Biochemist: What surface does the binder cover on this target, a putative restriction endonuclease domain-containing protein from Pirellulales? Here are the sequences.

Target: MITASHLLTAEELFRMSEEETRWCELIEGEILLISPPGFAHAIVSQRVSLLLLEFVDHQQIGQVVIAKAGFLVGRDPDTVMAPDGAFVRQERIDAIGLTSAYFPEAPAMVFEVISPTDRFSEVGRKMRRWLKGGVELAWVIDPTARTITVYQALDNIHVLTDKDSLTGGSVLPGFECRVADLFAGL

Starting minibinder: GFSPEFLKIMKRFEEIMMKEDPEGAAEKLVKLFRDAGVESVTMEKLKDLDPFELAVKFVEYYRYLKQ

The predicted pose of the binder on its target:
């Protein structure tokens, strides 16, 4: 008797229980487990999410997506990534429609809040996957270093510190906040 | 921008999250959300959530808390 091992599809992952998949991603057909975040990560993620929601709700340009919602960014084998938060343009939501499944393409923007245990090389690989998948703007937010690394392309990367303002570029035109405010009291 | 009242609620949420054990945090968060007008929140909904999930709940309740 031959039992085939196979890479998982996005559809197979989606049918698994939420308890089995709450803290995982699918990377080229293989499950990658991720750790639940700590308090600083949670607070910074909340602050960023609320600032984005306040901006987007006034602008009617798209939707902010939280709760590690899944985005299908690669096929055959499948890759489903779950960012801390994302922005999806309204025209893409209108074209695709509401779905209970994973969103079938990359969002326009993602943010990831990292912890002291995240390795630089792993973060870099994750950003490459996002950008190759079609993300136009990515923020890597480091509460320990009190920095934000902004990716607009693999060859267009800038680091912001407490003295800087975070902007949304062409993806979130007019969005701005002080980096220091995201880390205040932490 | 955020109103002074909403900023006060955000600050209280963060204080609860940083200073309480998990059960005490859930109890205080239920009260915080209900006092702000979120009638649907219960201990059963919050008691087993981790810090990220609790922060997600705060963001999900944004509309009610902002009022």
């Amino acid at each position: 008797m031959i039992t085939a091992s196979h890479l998982l599809t996005a559809e197979e992952l989606f049918r698994m229980s939420e308890e089995e998949t709450r803290w995982c991603e699918l990377i080229e057909g293989e499950i990658l487990l991720i750790s639940p975040p700590g308090f600083a990560h949670a607070i910074v993620s909340q602050r960023v999410s609320l600032l984005l929601l306040e901006f987007v709700d006034h602008q009617q340009i798209g939707q902010v997506v939280i709760a590690k919602a899944g985005f299908l960014v690669g096929r055959d084998p499948d890759t489903v990534m779950a960012p801390d938060g994302a922005f999806v343009r309204q025209e893409r939501i209108d074209a695709i429609g509401l779905t209970s499944a994973y969103f079938p393409e990359a969002p326009a923007m993602v943010f990831e809040v990292i912890s002291p245990t995240d390795r630089f090389s792993e973060v870099g690989r994750k950003m490459r996957r996002w950008l190759k998948g079609g993300v136009e703007l990515a923020w890597v937010i480091d509460p320990t270093a009190r920095t934000i690394t902004v990716y607009q392309a693999l060859d267009n990367i800038h680091v912001l510190t407490d003295k800087d303002s975070l902007t949304g570029g062409s993806v979130l035109p007019g969005f701005e906040c002080r980096v220091a405010d995201l880390f205040a009291g932490l | 921008g955020f109103s002074p009242e909403f900023l006060k609620i955000m600050k209280r949420f963060e204080e609860i999250m940083m200073k309480e054990d998990p059960e005490g945090a859930a109890e205080k968060l239920v009260k915080l959300f209900r006092d702000a007008g979120v009638e649907s929140v219960t201990m059963e909904k919050l008691k087993d959530l981790d810090p990220f999930e609790l922060a997600v709940k705060f963001v999900e309740y944004y509309r009610y808390l902002k009022q």

Structural biologist: Mostly a helical face running from target F39 to E54, with hydrophobic side chains such as L50 among polar ones, plus neighboring loops carrying R22, W23 and A67. The binder meets it mainly with its first and fourth helices. None of these binders has been made or tested, so every structure and outcome is a prediction.

Biochemist: With the starting design as the current lead, what does F58H do?

Structural biologist: It is predicted to be deleterious. Binder F58, on the fourth helix, rests against target Q46 and L50. Histidine adds a hydrogen bond to Q46 but no longer reaches L50, and that bond probably does not repay the lost hydrophobic cover.

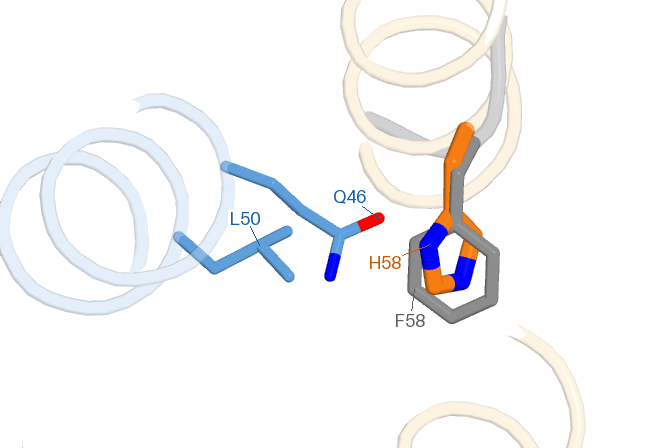
F58H beside target Q46 and L50, with the old side chain gray, the new one orange and target residues blue. In every panel, a dashed line is a polar contact in that particular model; a bond that most other predictions lack is treated as absent in the text.

Biochemist: What about M18Q with A55Q?

Structural biologist: That pair is computed to be strongly unfavorable. Originally, binder M18 on the first helix touches target L186, and A55 on the fourth sits against target A42. The mutant cannot be placed reliably, so there are no new contacts to read. Glutamine might be too polar at one site or too large at the other.

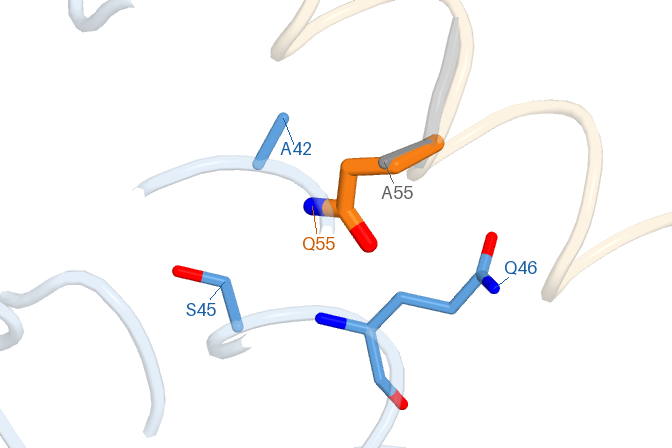
A55Q with target A42, S45 and Q46.

Biochemist: And F52Y together with Y62H?

Structural biologist: The prediction is neutral. Both lie on the binder's fourth helix. F52 nestles among target W23, P37, H41, S45, A67 and K68. Tyrosine keeps most of these, exchanges S45 and A67 for A42, and hydrogen-bonds to target D84. H62 stays on target L50 and reaches L53, but loses the hydrogen bond Y62 makes to E54. A gain and a loss could be cancelling, and the lead stays as it is.

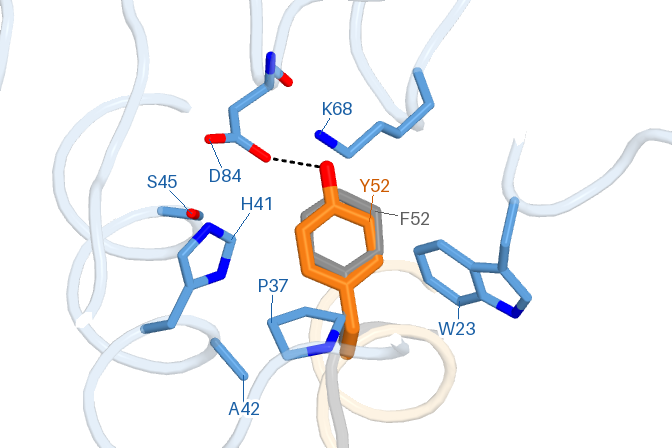
F52Y among target W23, P37, H41, A42, S45, K68 and D84.

Biochemist: How does Y62R fare alone?

Structural biologist: It too is predicted to be neutral, and is not kept. Arginine gives up the bond to target E54 while lying against L50 and L53. Its long aliphatic stem may stand in for the ring, and that hydrogen bond looks dispensable.

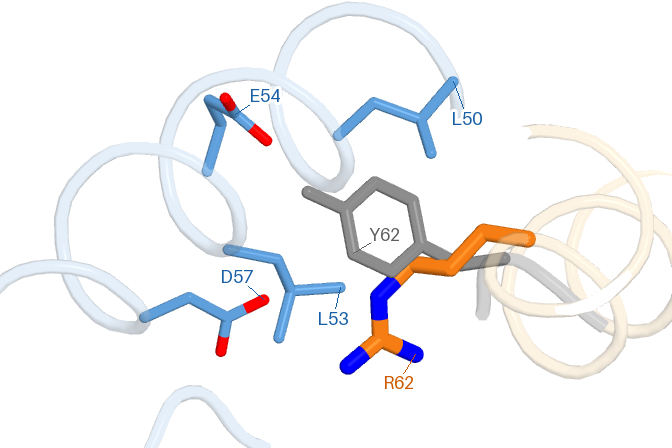
Y62R with target L50, L53, E54 and D57.

Biochemist: What happens with A55V?

Structural biologist: It is computed to be unfavorable. Valine keeps alanine's contact with target A42 and adds Q46, but binder F52 loses target S45, and binder V59 loses Q46 and S49. I infer that the branched side chain props the helices apart, costing its neighbors their fit.

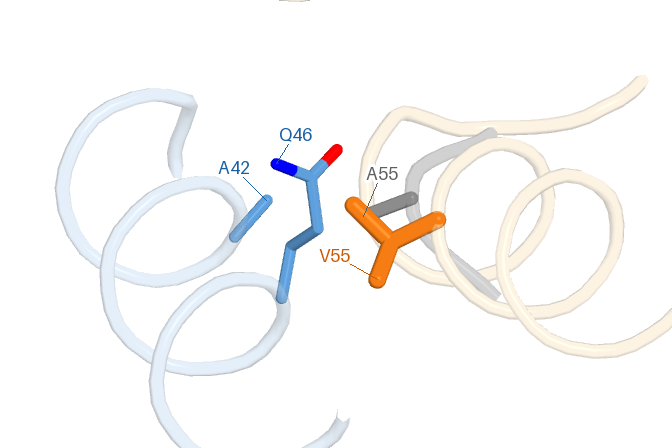
A55V beside target A42 and Q46.

Biochemist: What does the round with E14R and E53D give?

Structural biologist: A strongly deleterious prediction. In the current lead, binder E14 on the first helix touches target I43 and forms a salt bridge with R47, while E53 on the fourth pairs with target R22. The mutant has no trustworthy binding arrangement. Arginine could repel R47, and the shorter aspartate could fall short of R22, but their effects cannot be separated.

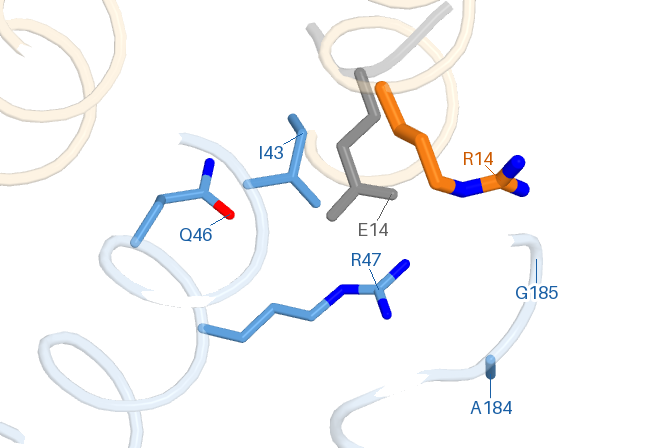
E14R with target I43, Q46, R47, A184 and G185.

Biochemist: And M10L?

Structural biologist: That is predicted to be neutral, so methionine stays. Either residue reaches target L50 from the binder's first helix, suggesting that similarly sized hydrophobic side chains serve equally here.

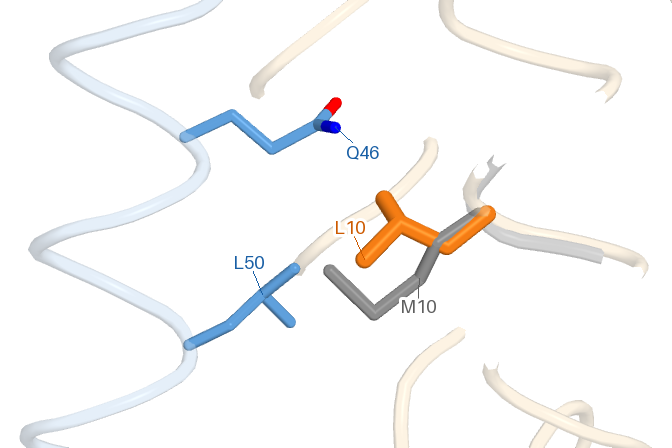
M10L near target Q46 and L50.

Biochemist: What about E53I with F58M?

Structural biologist: Together they are computed to be unfavorable. Isoleucine still touches target R22 but cannot form the salt bridge, and methionine keeps Q46 while losing L50, as histidine did. Binder F52 also slips off target S45, although binder R63 gains contact with target L53 and a hydrogen bond to the V64 backbone. Either mutation could be responsible.

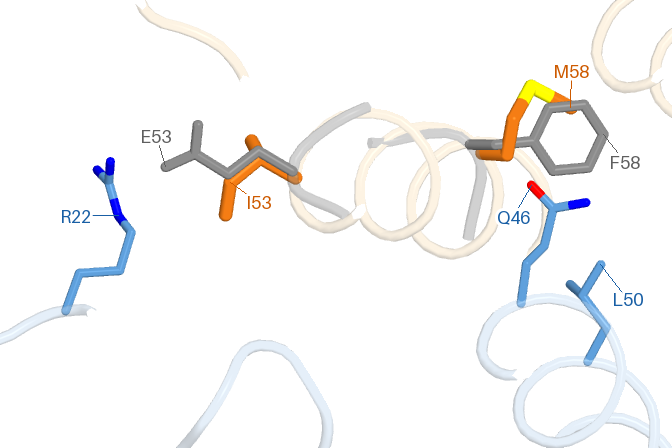
F58M and E53I with target R22, Q46 and L50.

Biochemist: What does F52Y do by itself?

Structural biologist: It is predicted to be beneficial, and this design becomes the current lead. As before, the ring stays among target W23, P37, H41 and K68, trades S45 and A67 for A42, and gains a hydrogen bond to D84. Tyrosine plausibly suits a pocket offering both ring contacts and a polar partner. This also suggests that Y62H offset the benefit earlier.

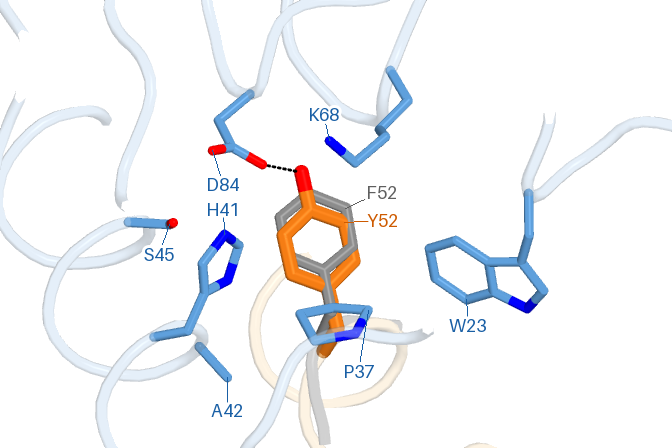
F52Y with target W23, P37, H41, A42, S45, K68 and D84.

Biochemist: On that background, how does F2I do?

Structural biologist: It is predicted to be deleterious. Binder F2, in the N-terminal loop, spans target L50, L51 and E54. Isoleucine misses L51, and nearby binder F6 loses L50. New contacts from binder E14 to target Q46, and from R63 to L53 and V64, evidently do not compensate. The broad ring probably covers these leucines better.

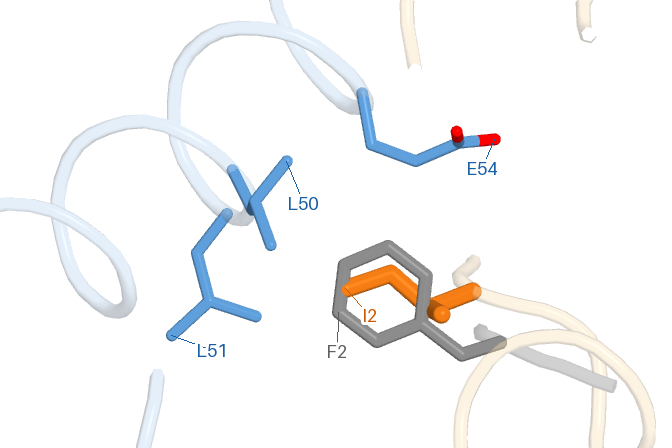
F2I beside target L50, L51 and E54.

Biochemist: And F2Y with E53L?

Structural biologist: The combination is computed to be strongly unfavorable. Tyrosine preserves the contacts of F2 and adds a hydrogen bond to the backbone of target L51, whereas leucine only grazes target R22. Binder Y52 loses its bond to D84, Y62 leaves L53, and R63 swaps a salt bridge with target D57 for contacts with L53 and V64. Losing the R22 salt bridge is a plausible cause, but neither mutation is isolated.

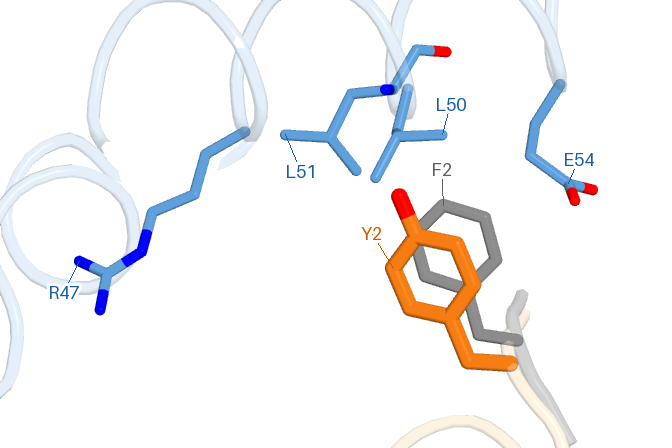
F2Y with target R47, L50, L51 and E54.

Biochemist: What comes of M10F and A55Y?

Structural biologist: They are predicted to be strongly deleterious. In the current lead, binder M10 meets target L50, and A55 fits against A42 and Q46. With both enlarged, no dependable complex emerges. Tyrosine crowding position 55 would fit the valine result, though F10 could contribute.

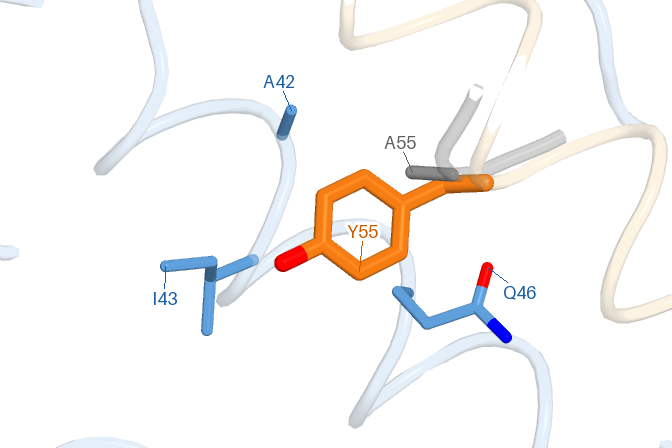
A55Y with target A42, I43 and Q46.

Biochemist: What about F2R with M18A?

Structural biologist: This round is computed to be strongly unfavorable. Arginine forms a salt bridge with target E54 but abandons L50 and L51. Binder M18 touches target F39 in this lead, and alanine still does. Elsewhere, binder M10 loses L50, and binder Y62 and K66 lose their polar links to E54. Uncovering the leucines seems the likelier problem, without clearing M18A.

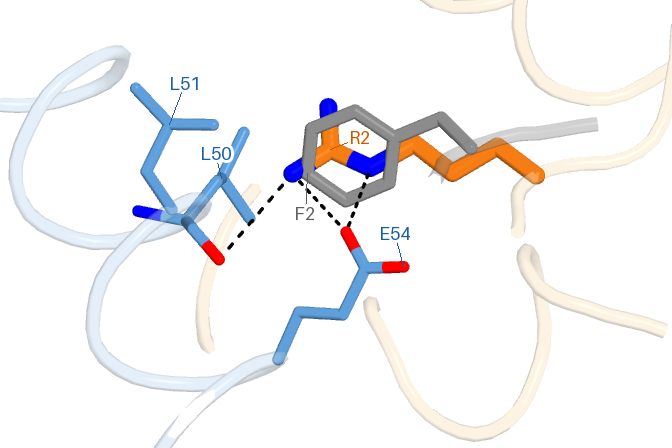
F2R beside target L50, L51 and E54.

Biochemist: How does F13L fare?

Structural biologist: It is predicted to be strongly beneficial, and is carried into the current lead. Binder F13, on the first helix, leans on target Q46, which leucine hardly reaches. Binder M18 gains target I43, Y52 regains S45, and R63 gains L53, while the Y52 bond to D84 and the R63 salt bridge to D57 disappear. The smaller residue may let the binder settle differently, but these contacts do not clearly explain so large a gain.

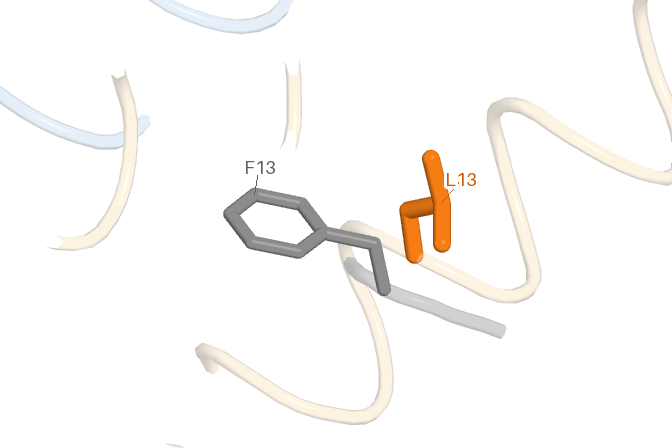
F13L, with the old binder laid onto the new pose and no target residue close enough to be drawn.

Biochemist: And L13F together with V38N?

Structural biologist: That is computed to be favorable, and both are kept. The restored phenylalanine meets target Q46 again, and binder V56 gains target I66. Position 38, in a binder loop, makes no lasting target contact as valine or asparagine. Yet V38N is all that separates this design from the lead before F13L, which points to an indirect benefit that the contacts leave unexplained.

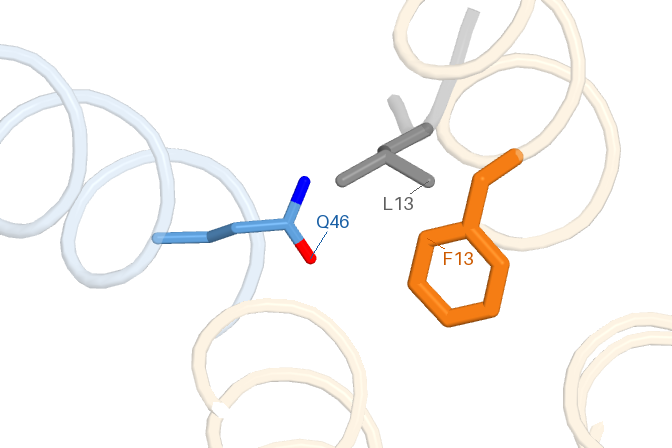
L13F beside target Q46.

Biochemist: Which design is best overall?

Structural biologist: This last one, which differs from the start by V38N and F52Y. It is predicted to be strongly beneficial relative to the start, with a confidently modelled interface.

Final minibinder: GFSPEFLKIMKRFEEIMMKEDPEGAAEKLVKLFRDAGNESVTMEKLKDLDPYELAVKFVEYYRYLKQ

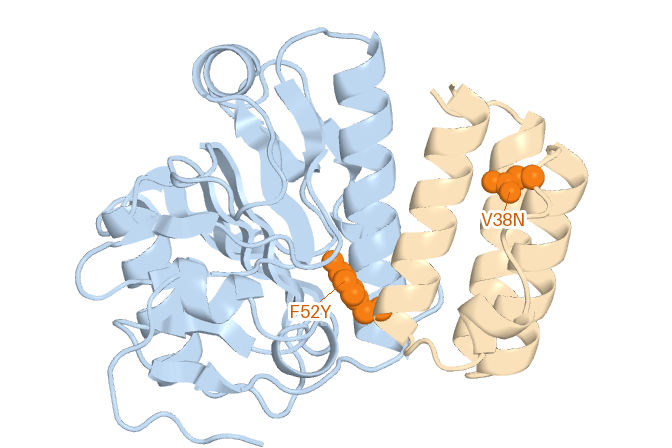
The final complex, with the target pale blue, the binder pale orange and side chains that differ from the start as orange spheres.

Biochemist: So what does this target want from a binder?

Structural biologist: The predictions favor hydrophobic cover around target L50 and L51, with phenylalanine at binder positions 2 and 58, supported by F6, V59, and methionine or leucine at 10. They favor tyrosine at 52, in the pocket by target W23 and H41, and a small alanine at 55 against A42. Glutamates at binder 14 and 53, facing target R47 and R22, look worth keeping, though they change only in paired mutations. Position 62 tolerates arginine, 13 can be leucine or phenylalanine depending on background, and asparagine is favored at 38, away from the interface. They argue against adding bulk at 55, and against giving up contact with the target's leucines for a new hydrogen bond or salt bridge.